# Fitting an antibody Fv to the helical face of a DUF1652 protein

A helical histidine, whose ring can both pack and hydrogen-bond, was the most distinctive residue of this site. Around it lay aliphatic patches, glutamates and a lysine. The target was a DUF1652 domain-containing protein from Pseudomonadaceae.

Target sequence: MLSTLELRHIIESAFLPLECTCKAVAEDCLSITIMNNGKTQLHVANVNPSVLIDSNSINRLIADIKSELSLTETRGAQVINRNH

Starting Fv: VH: EVQLQESGPSLVKPSQTLSLTCSVTGDSIELIAWSWIRKFPGNKLEYMGYINFNDETYYHPSLKSRISITRDTSKNQYYLQLNSVTTEDTATYYCARYIFEYWGQGTSVTVSS VL: DIVLTQSPATLSVTPGDSVSLSCRASQSVSSRLHWYQQKSHESPRLLIKYTSERESGIPSRFSGSGSGTDFTLSINSVETEDFGMYFCQQNRIVPFTFGGGTKLEIK

Backbone model:
């Protein structure tokens, strides 16, 4: 399976050229922050890395976040939670 | 183990197109960004651009009109095209995983009449 | 563009010496500063990522520190295989940029 560092790199690369920081926070959670010109455009909290077990699950997460990211053009900066 | 290998011509004439291939083994190019970087004589490094898992690309602004980065995931290869080269494009060209990880061996390209 | 200024340009040392290489950014790169070693006729090798995280397989005599605009690569007790070029790179803001390098050479 992918290491935590590999998973962070895969997620961060998905949002280039925007600055994306994927960090391990609190036990067994990831947070994903996407910035544009030094300002947060989207923050995704409480991502559970244990469900990111293969390329399909990772691509689904990335697609969901990209969908939310595109909405920030009309709604402004957002914070979303993936506990659901 | 991830390995990257550049291939292509070592000599290109001015005004022609430089075409290079990066062959990747030990990892799939499907999921992450893959980069081209060059090192000029005198040890100056320039980040040229990347292709990402969804075929989105980024190009250095100074190269934007001349550069193309593409990939073929079925061959696990990605490619650099640099159009209208001049002697200023003489450099060692590297492919690299992501922005700062594993680099290929490099291929020396001279642009000369 | 973020300019990374490395100093000194050349550092001449005897094996066993401890050294520090500097990289200064023209504006903050947060912790997104990475260090490479490149020996003659070899490809660059990642040493330190994200300012201070040593890459797997890199000897513990290499360490990184700093933040924001000022960064240091330290090599405790230089070994003969450590001579070569050292580059810093930032990947916070496009275009991603490299420093001009520091040559570590035998005195």
């Amino acid at each position: 399976m992918l290491s935590t560092l590999e998973l962070r790199h895969i997620i961060e690369s998905a949002f280039l050229p925007l600055e994306c920081t994927c960090k391990a926070v609190a036990e067994d959670c990831l947070s994903i922050t996407i910035m544009n010109n030094g300002k947060t455009q989207l923050h995704v909290a409480n991502v559970n890395p244990s469900v990111l077990i293969d390329s399909n699950s990772i691509n689904r997460l990335i697609a969901d976040i990209k969908s939310e990211l595109s909405l920030t053009e009309t709604r402004g900066a957002q914070v979303i939670n993936r506990n659901h | 183990e991830v390995q990257l290998q550049e291939s292509g011509p070592s000599l290109v004439k001015p005004s022609q197109t430089l075409s290079l291939t990066c062959s990747v083994t030990g990892d799939s190019i499907e999921l992450i960004a893959w980069s081209w970087i060059r090192k000029f004589p005198g040890n100056k490094l320039e980040y040229m651009g990347y292709i990402n898992f969804n075929d989105e690309t980024y190009y250095h602004p100074s190269l934007k009109s001349r550069i193309s980065i593409t990939r073929d995931t079925s061959k696990n290869q990605y490619y650099l095209q640099l159009n209208s080269v001049t002697t200023e494009d003489t450099a060692t060209y590297y492919c690299a995983r992501y922005i700062f990880e594993y680099w290929g061996q490099g291929t020396s390209v001279t642009v000369s009449s | 563009d973020i300019v990374l200024t490395q100093s000194p340009a050349t550092l001449s040392v005897t094996p066993g010496d401890s050294v520090s290489l500097s990289c200064r950014a023209s504006q903050s790169v947060s912790s997104r500063l990475h260090w490479y070693q490149q020996k003659s006729h070899e490809s660059p090798r990642l040493l330190i990522k994200y300012t201070s995280e040593r890459e797997s397989g890199i000897p513990s005599r290499f360490s990184g520190s700093g933040s924001g605009t000022d960064f240091t690569l330290s090599i405790n007790s230089v070994e003969t295989e450590d001579f070569g070029m050292y580059f810093c790179q930032q990947n916070r803001i496009v275009p991603f940029t490299f420093g001009g390098g520091t040559k570590l050479e035998i005195k």

All structures and binding outcomes here were computed, not measured. Binder residues carry H: or L: for the heavy or light chain, target residues have no prefix, and numbering is sequential along each chain. The parent means the best design at that point.

## 1. H:Y98K/L:Y50P/L:F96V

H:Y98 in CDR-H3 lay against H9, E12, S13 and L16, while L:Y50 hydrogen-bonded to E12 and L:F96 touched L16. The predicted effect of replacing all three was strongly negative. The mutant had no reliable pose. Stripping three aromatic rings probably removed too much packing, though no single mutation could be blamed.

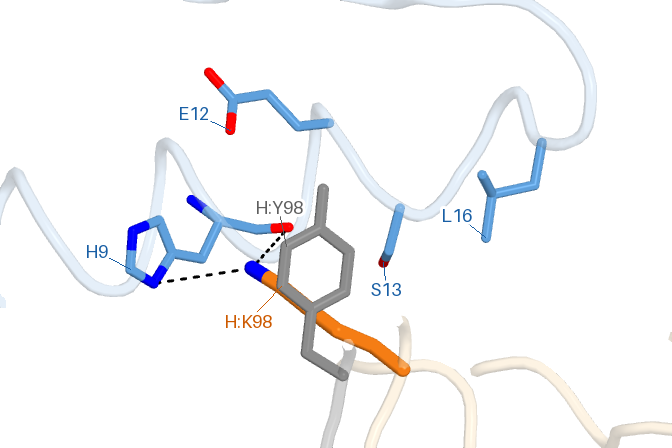
H:Y98K beside target H9, E12, S13 and L16, with the old side chain gray, the new one orange and target residues blue. Throughout, dashed lines are the polar contacts of just the one model drawn; the text counts only contacts that most of the models share.

## 2. H:Y50W/H:N52V/L:F96V

H:Y50 and L:F96 both rested on L16, and H:N52 in CDR-H2 hydrogen-bonded to the S13 backbone. The computed binding call was much weakened relative to the parent. The complex was too uncertain to inspect. Valine cannot form a side-chain hydrogen bond, and resizing both partners of L16 may have spoiled their fit.

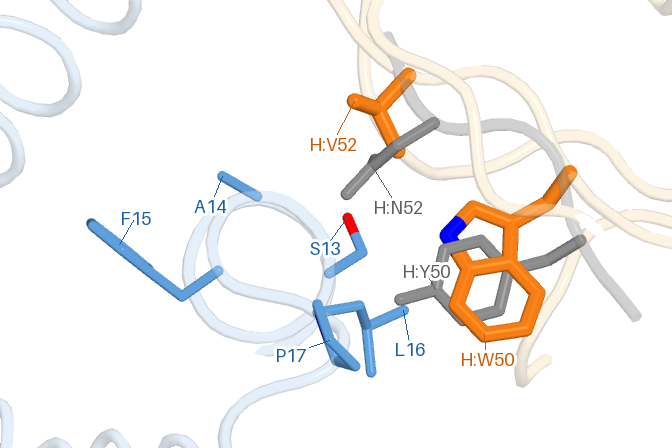
H:Y50W/H:N52V beside the target stretch from S13 to P17.

## 3. H:F53H/H:N54D

In CDR-H2, H:F53 packed against A14 and I62, while H:N54 only grazed K66. This mutant was flagged as probably tighter in the prediction and became the parent.

H:H53 kept the A14 contact, H:D54 took over the K66 salt bridge from H:E56, and H:N52 gained a hydrogen bond to S13. A better-placed carboxylate was a plausible reason, but the two mutations were not separated.

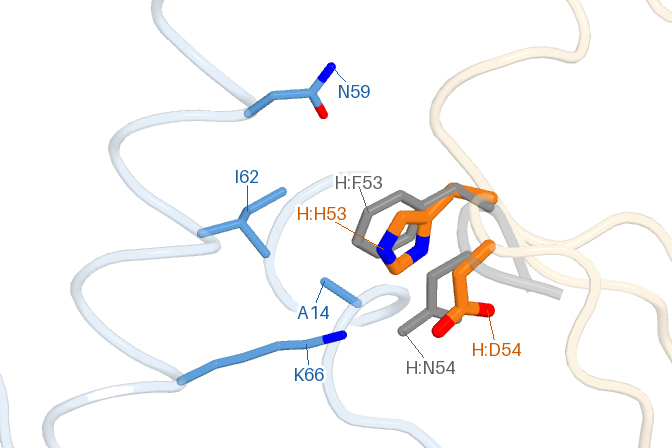
H:F53H/H:N54D with target A14, N59, I62 and K66.

## 4. H:L31Y/H:E101D

H:L31 in CDR-H1 touched I10 and S55, and H:E101 in CDR-H3 packed against H9 and hydrogen-bonded to it. The pair was predicted to be highly unfavorable for binding. No dependable pose emerged. Tyrosine may have been too bulky for the leucine's place, though the shorter acid could not be excluded as a cause here.

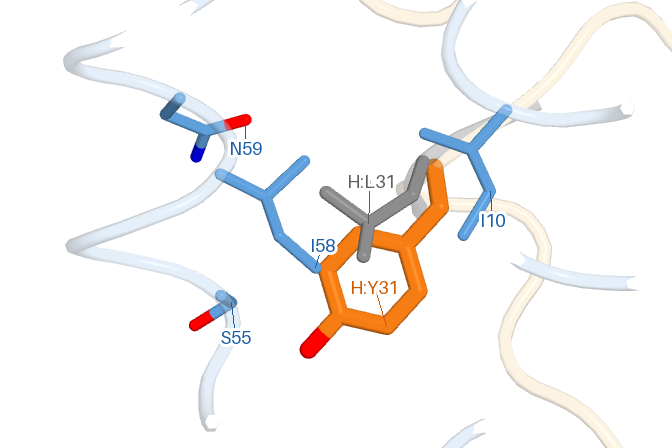
H:L31Y near target I10, S55, I58 and N59.

## 5. H:Y50F/H:F100N/L:R32A

H:Y50 contacted L16 and H:F100 contacted H9. L:R32 in CDR-L1 salt-bridged E12, leaned on E19 and hydrogen-bonded to T21 and the C20 backbone. As modelled, this mutant bound the target far worse. It could not be placed with confidence. Alanine could not have linked the target's helix and strand as arginine did, but the lost hydroxyl and phenyl ring may also have mattered.

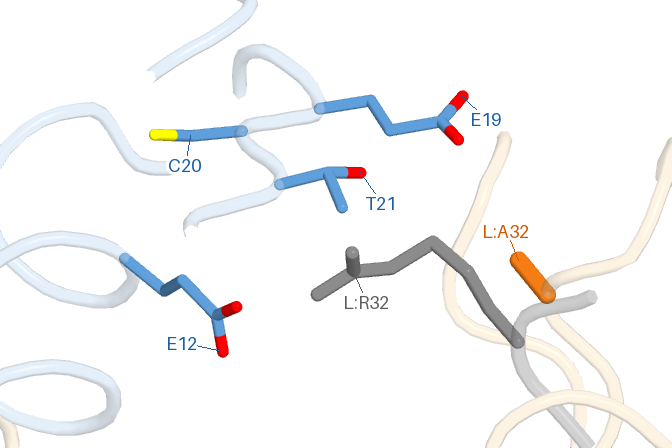
L:R32A facing target E12, E19, C20 and T21.

## 6. H:D55G/H:E101D/L:E55D

H:D55 in CDR-H2 and L:E55 in CDR-L2 had no lasting target contact, while H:E101 held H9. The predicted effect on binding was positive, and all three mutations were carried forward.

H:D101 only brushed H9, and the other two still lacked steady contacts. H:I99 replaced H:F100 against H9, H:L31 left I10, and H:N52 lost its added bond to S13. These contacts did not explain the gain. Still, H:E101D was tolerated here, which shifted suspicion in mutant 4 toward H:L31Y.

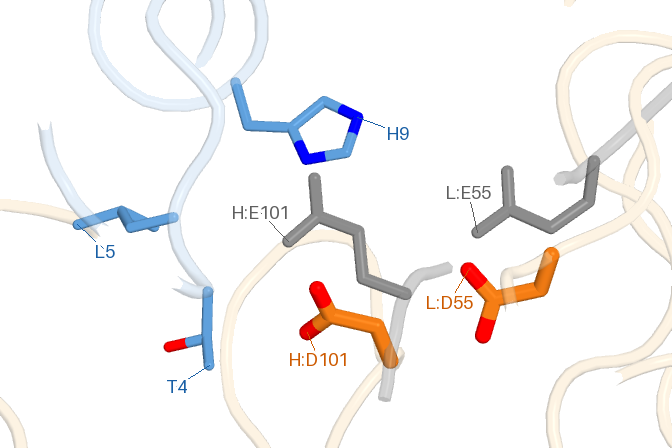
H:E101D/L:E55D with target T4, L5 and H9.

## 7. H:Y102R/L:Y50I

H:Y102 in CDR-H3 touched T4. L:Y50 in CDR-L2 lay along R8, H9 and E12, hydrogen-bonding to the last. The computed call was binding greatly weakened relative to the parent. Neither new side chain kept a steady contact, although L:R32 gained packing against E19. Isoleucine lacks tyrosine's reach and hydroxyl, a likely cost alongside the loss at T4.

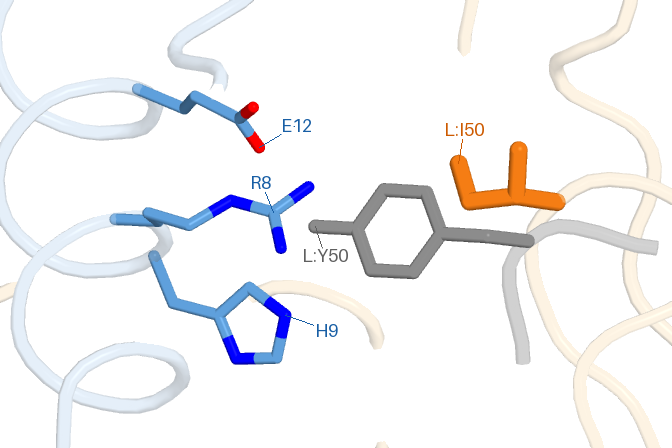
L:Y50I beside target R8, H9 and E12.

## 8. L:S30Y/L:R32K

In CDR-L1, L:S30 made no stable contact, while L:R32 engaged E12 and the C20 backbone. The prediction flagged this pair as probably much looser than the parent.

L:K32 kept both interactions, and L:Y30 skimmed E19, M35 and G38. L:K49 gained L5 and L:I93 gained E19, but L:V94 lost P17. The light chain may have shifted, though the contacts offered no clear reason for so large a drop.

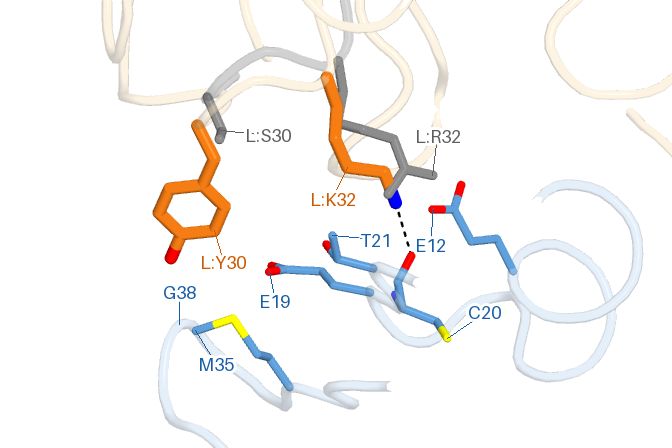
L:S30Y/L:R32K with target E12, E19, C20, T21, M35 and G38.

## 9. H:L31Y/H:R97K

In this parent H:L31 touched L5, as did H:R97 in CDR-H3, which also hydrogen-bonded to the side chain and backbone of T4. The mutations were computed to be very unfavorable for binding.

H:Y31 lay on S55, H:K97 salt-bridged E6, and H:Y98 gained a hydrogen bond to E12. These apparently did not repay the losses at T4 and L5. H:L31Y had again fared poorly, though never alone.

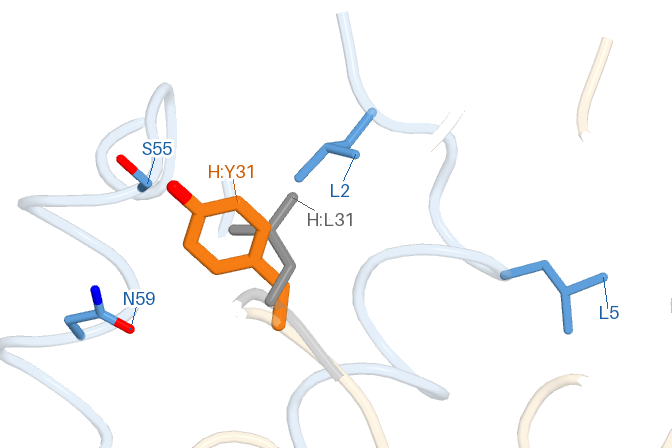
H:L31Y among target L2, L5, S55 and N59.

## 10. H:N52S/H:Y98T/L:R32N

H:N52 held the S13 backbone, H:Y98 covered H9, E12, S13 and L16, and L:R32 linked E12 with C20. This mutant was expected to bind the target far worse. No trustworthy pose was found. All three side chains became shorter, so they may no longer have reached their partners.

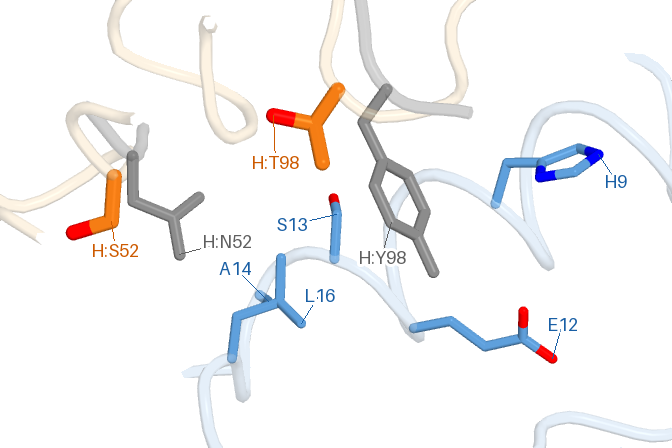
H:N52S/H:Y98T with target H9, E12, S13, A14 and L16.

## 11. H:I99P/L:S30Y

H:I99 in CDR-H3 sat against H9, and L:S30 had no regular partner. The predicted effect on binding was neutral, so the parent stayed. H:P99 kept the H9 contact and L:Y30 reached M35. Proline seemed an adequate nonpolar substitute, and the added packing brought no evident net benefit.

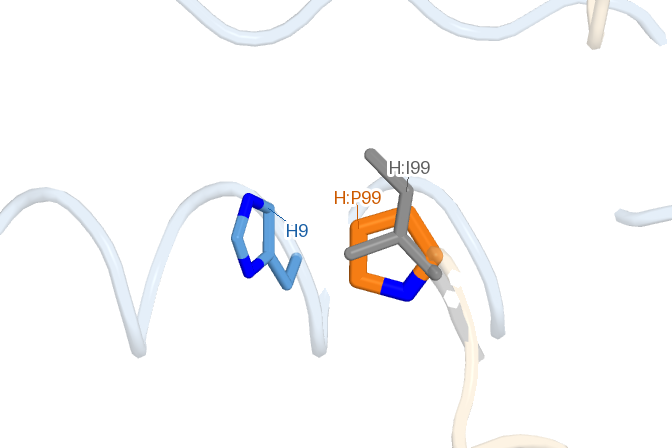
H:I99P next to target H9.

## 12. H:I99P/L:N91F

H:I99, on H9, again became proline, now with a mutation at CDR-L3's L:N91, which had no persistent target contact. The computed binding call was improved relative to the parent, and both mutations were kept.

H:P99 still touched H9 and L:F91 gained no steady contact, leaving the improvement unexplained by the interface. Comparison with mutant 11 hinted that phenylalanine helped, perhaps by supporting the loops, but that mutant also carried L:S30Y.

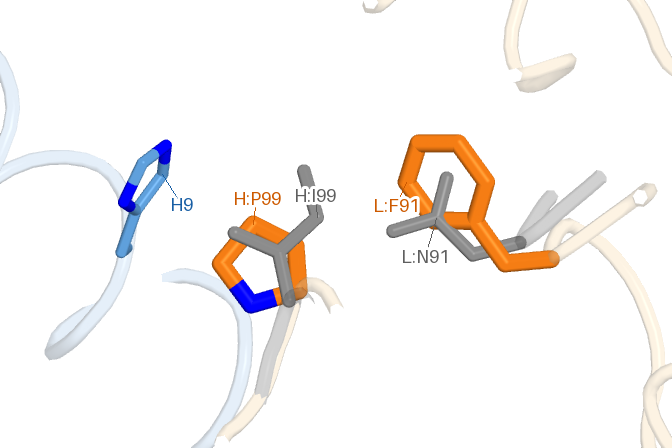
H:I99P/L:N91F with target H9.

## 13. H:I32Q/H:H53W

H:I32 in CDR-H1 packed against H9 and I10, and H:H53 against A14. This mutant was flagged in the prediction as probably far looser than the parent. H:Q32 kept I10 but lost H9, while H:W53 spread over A14, N59 and I62. A polar amide may have suited the nonpolar spot poorly, or the indole may have crowded its surroundings despite touching more of them.

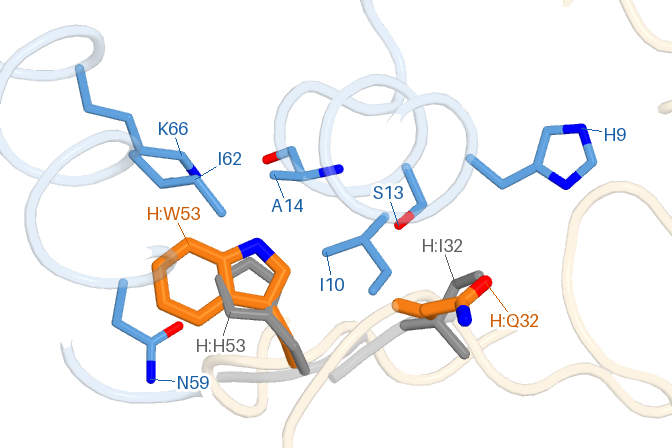
H:I32Q/H:H53W with target H9, I10, A14, N59 and I62.

## 14. H:N52G/L:R32K/L:T51A

H:N52 bonded to the S13 backbone, L:R32 engaged E12, C20 and T21, and L:T51 in CDR-L2 had no stable contact. The combination was predicted to be neutral for binding and was not kept.

H:G52 lost S13. L:K32 retained the C20 bond and touched T21 but lacked the E12 salt bridge. A new H:H53 hydrogen bond to K66 and L:Y50 packing against H9 may have compensated. Both mutations of mutant 8 had now appeared in neutral combinations, suggesting that their cost depended on context.

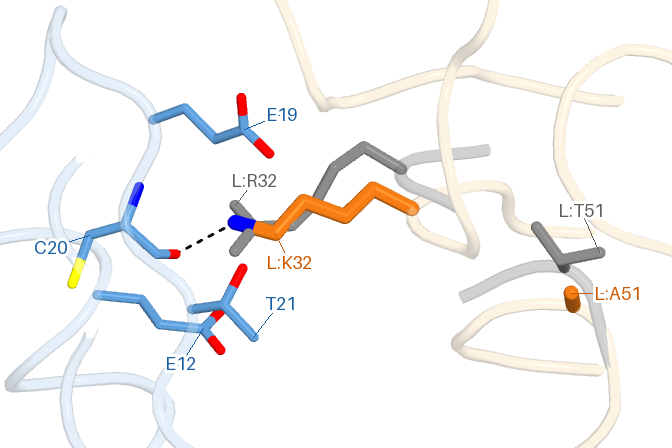
L:R32K/L:T51A with target E12, E19, C20 and T21.

## 15. H:Y50W/H:D101S

H:Y50 packed against L16 and hydrogen-bonded to its backbone, while H:D101 scarcely reached H9. As modelled, the mutant bound the target much worse.

H:W50 covered L16 and P17 without that bond, and H:S101 had no lasting contact. H:Y98 lost packing with E12 and L:R92 with E19, although L:R32 salt-bridged E19 and H:H53 reached I62. Tryptophan's bulk may have displaced its neighbors, consistent with mutant 2, but it was never tested alone.

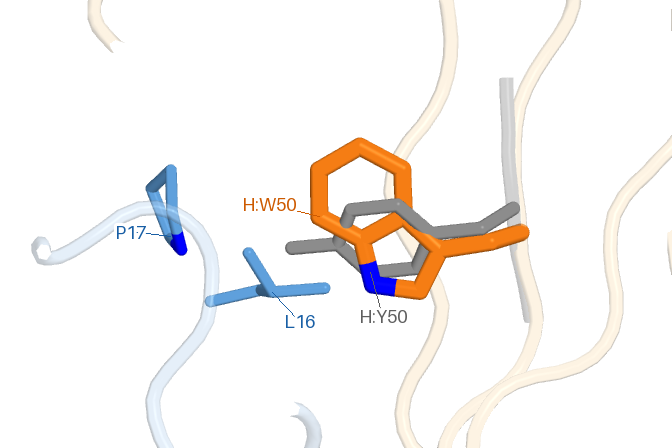
H:Y50W beside target L16 and P17.

## The resulting design and what the target wanted

Mutant 12 was the overall best, carrying H:F53H/H:N54D/H:D55G/H:I99P/H:E101D/L:E55D/L:N91F. It was predicted to bind far better than the starting Fv, with a confidently modelled interface.

Final Fv: VH: EVQLQESGPSLVKPSQTLSLTCSVTGDSIELIAWSWIRKFPGNKLEYMGYINHDGETYYHPSLKSRISITRDTSKNQYYLQLNSVTTEDTATYYCARYPFDYWGQGTSVTVSS VL: DIVLTQSPATLSVTPGDSVSLSCRASQSVSSRLHWYQQKSHESPRLLIKYTSERDSGIPSRFSGSGSGTDFTLSINSVETEDFGMYFCQQFRIVPFTFGGGTKLEIK

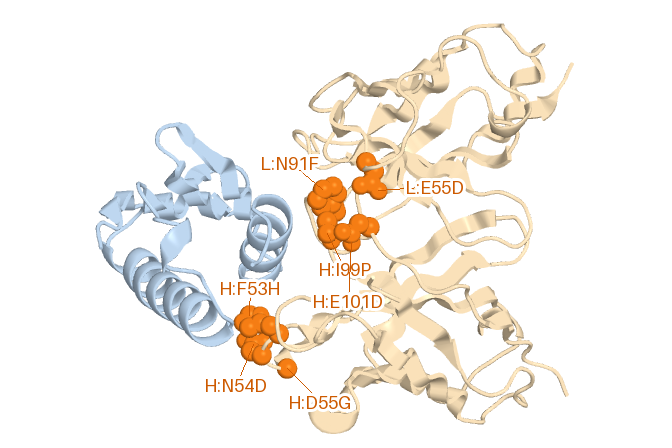
The final complex, with the target pale blue, the binder pale orange and side chains that differ from the start as orange spheres.

The predictions favored an aromatic center: H:Y98 across H9, E12, S13 and L16, L:Y50 bonded to E12, and H:Y50 holding L16 by both side chain and backbone. H9 suited compact nonpolar partners, namely H:I32 and proline or isoleucine at H:99.

Around that center they favored complementary charges, with H:D54 at K66, L:R92 at E19, and a long basic residue at L:32 reaching toward E12 and C20. Arginine was the safer choice there, although lysine was tolerated once.

They disfavored combinations that removed the central tyrosines, shortened L:32 to alanine or asparagine, made H:32 polar, or put larger rings at H:31, H:50 or H:53. Because every mutant carried several mutations, these warnings applied more firmly to the combinations than to any one residue.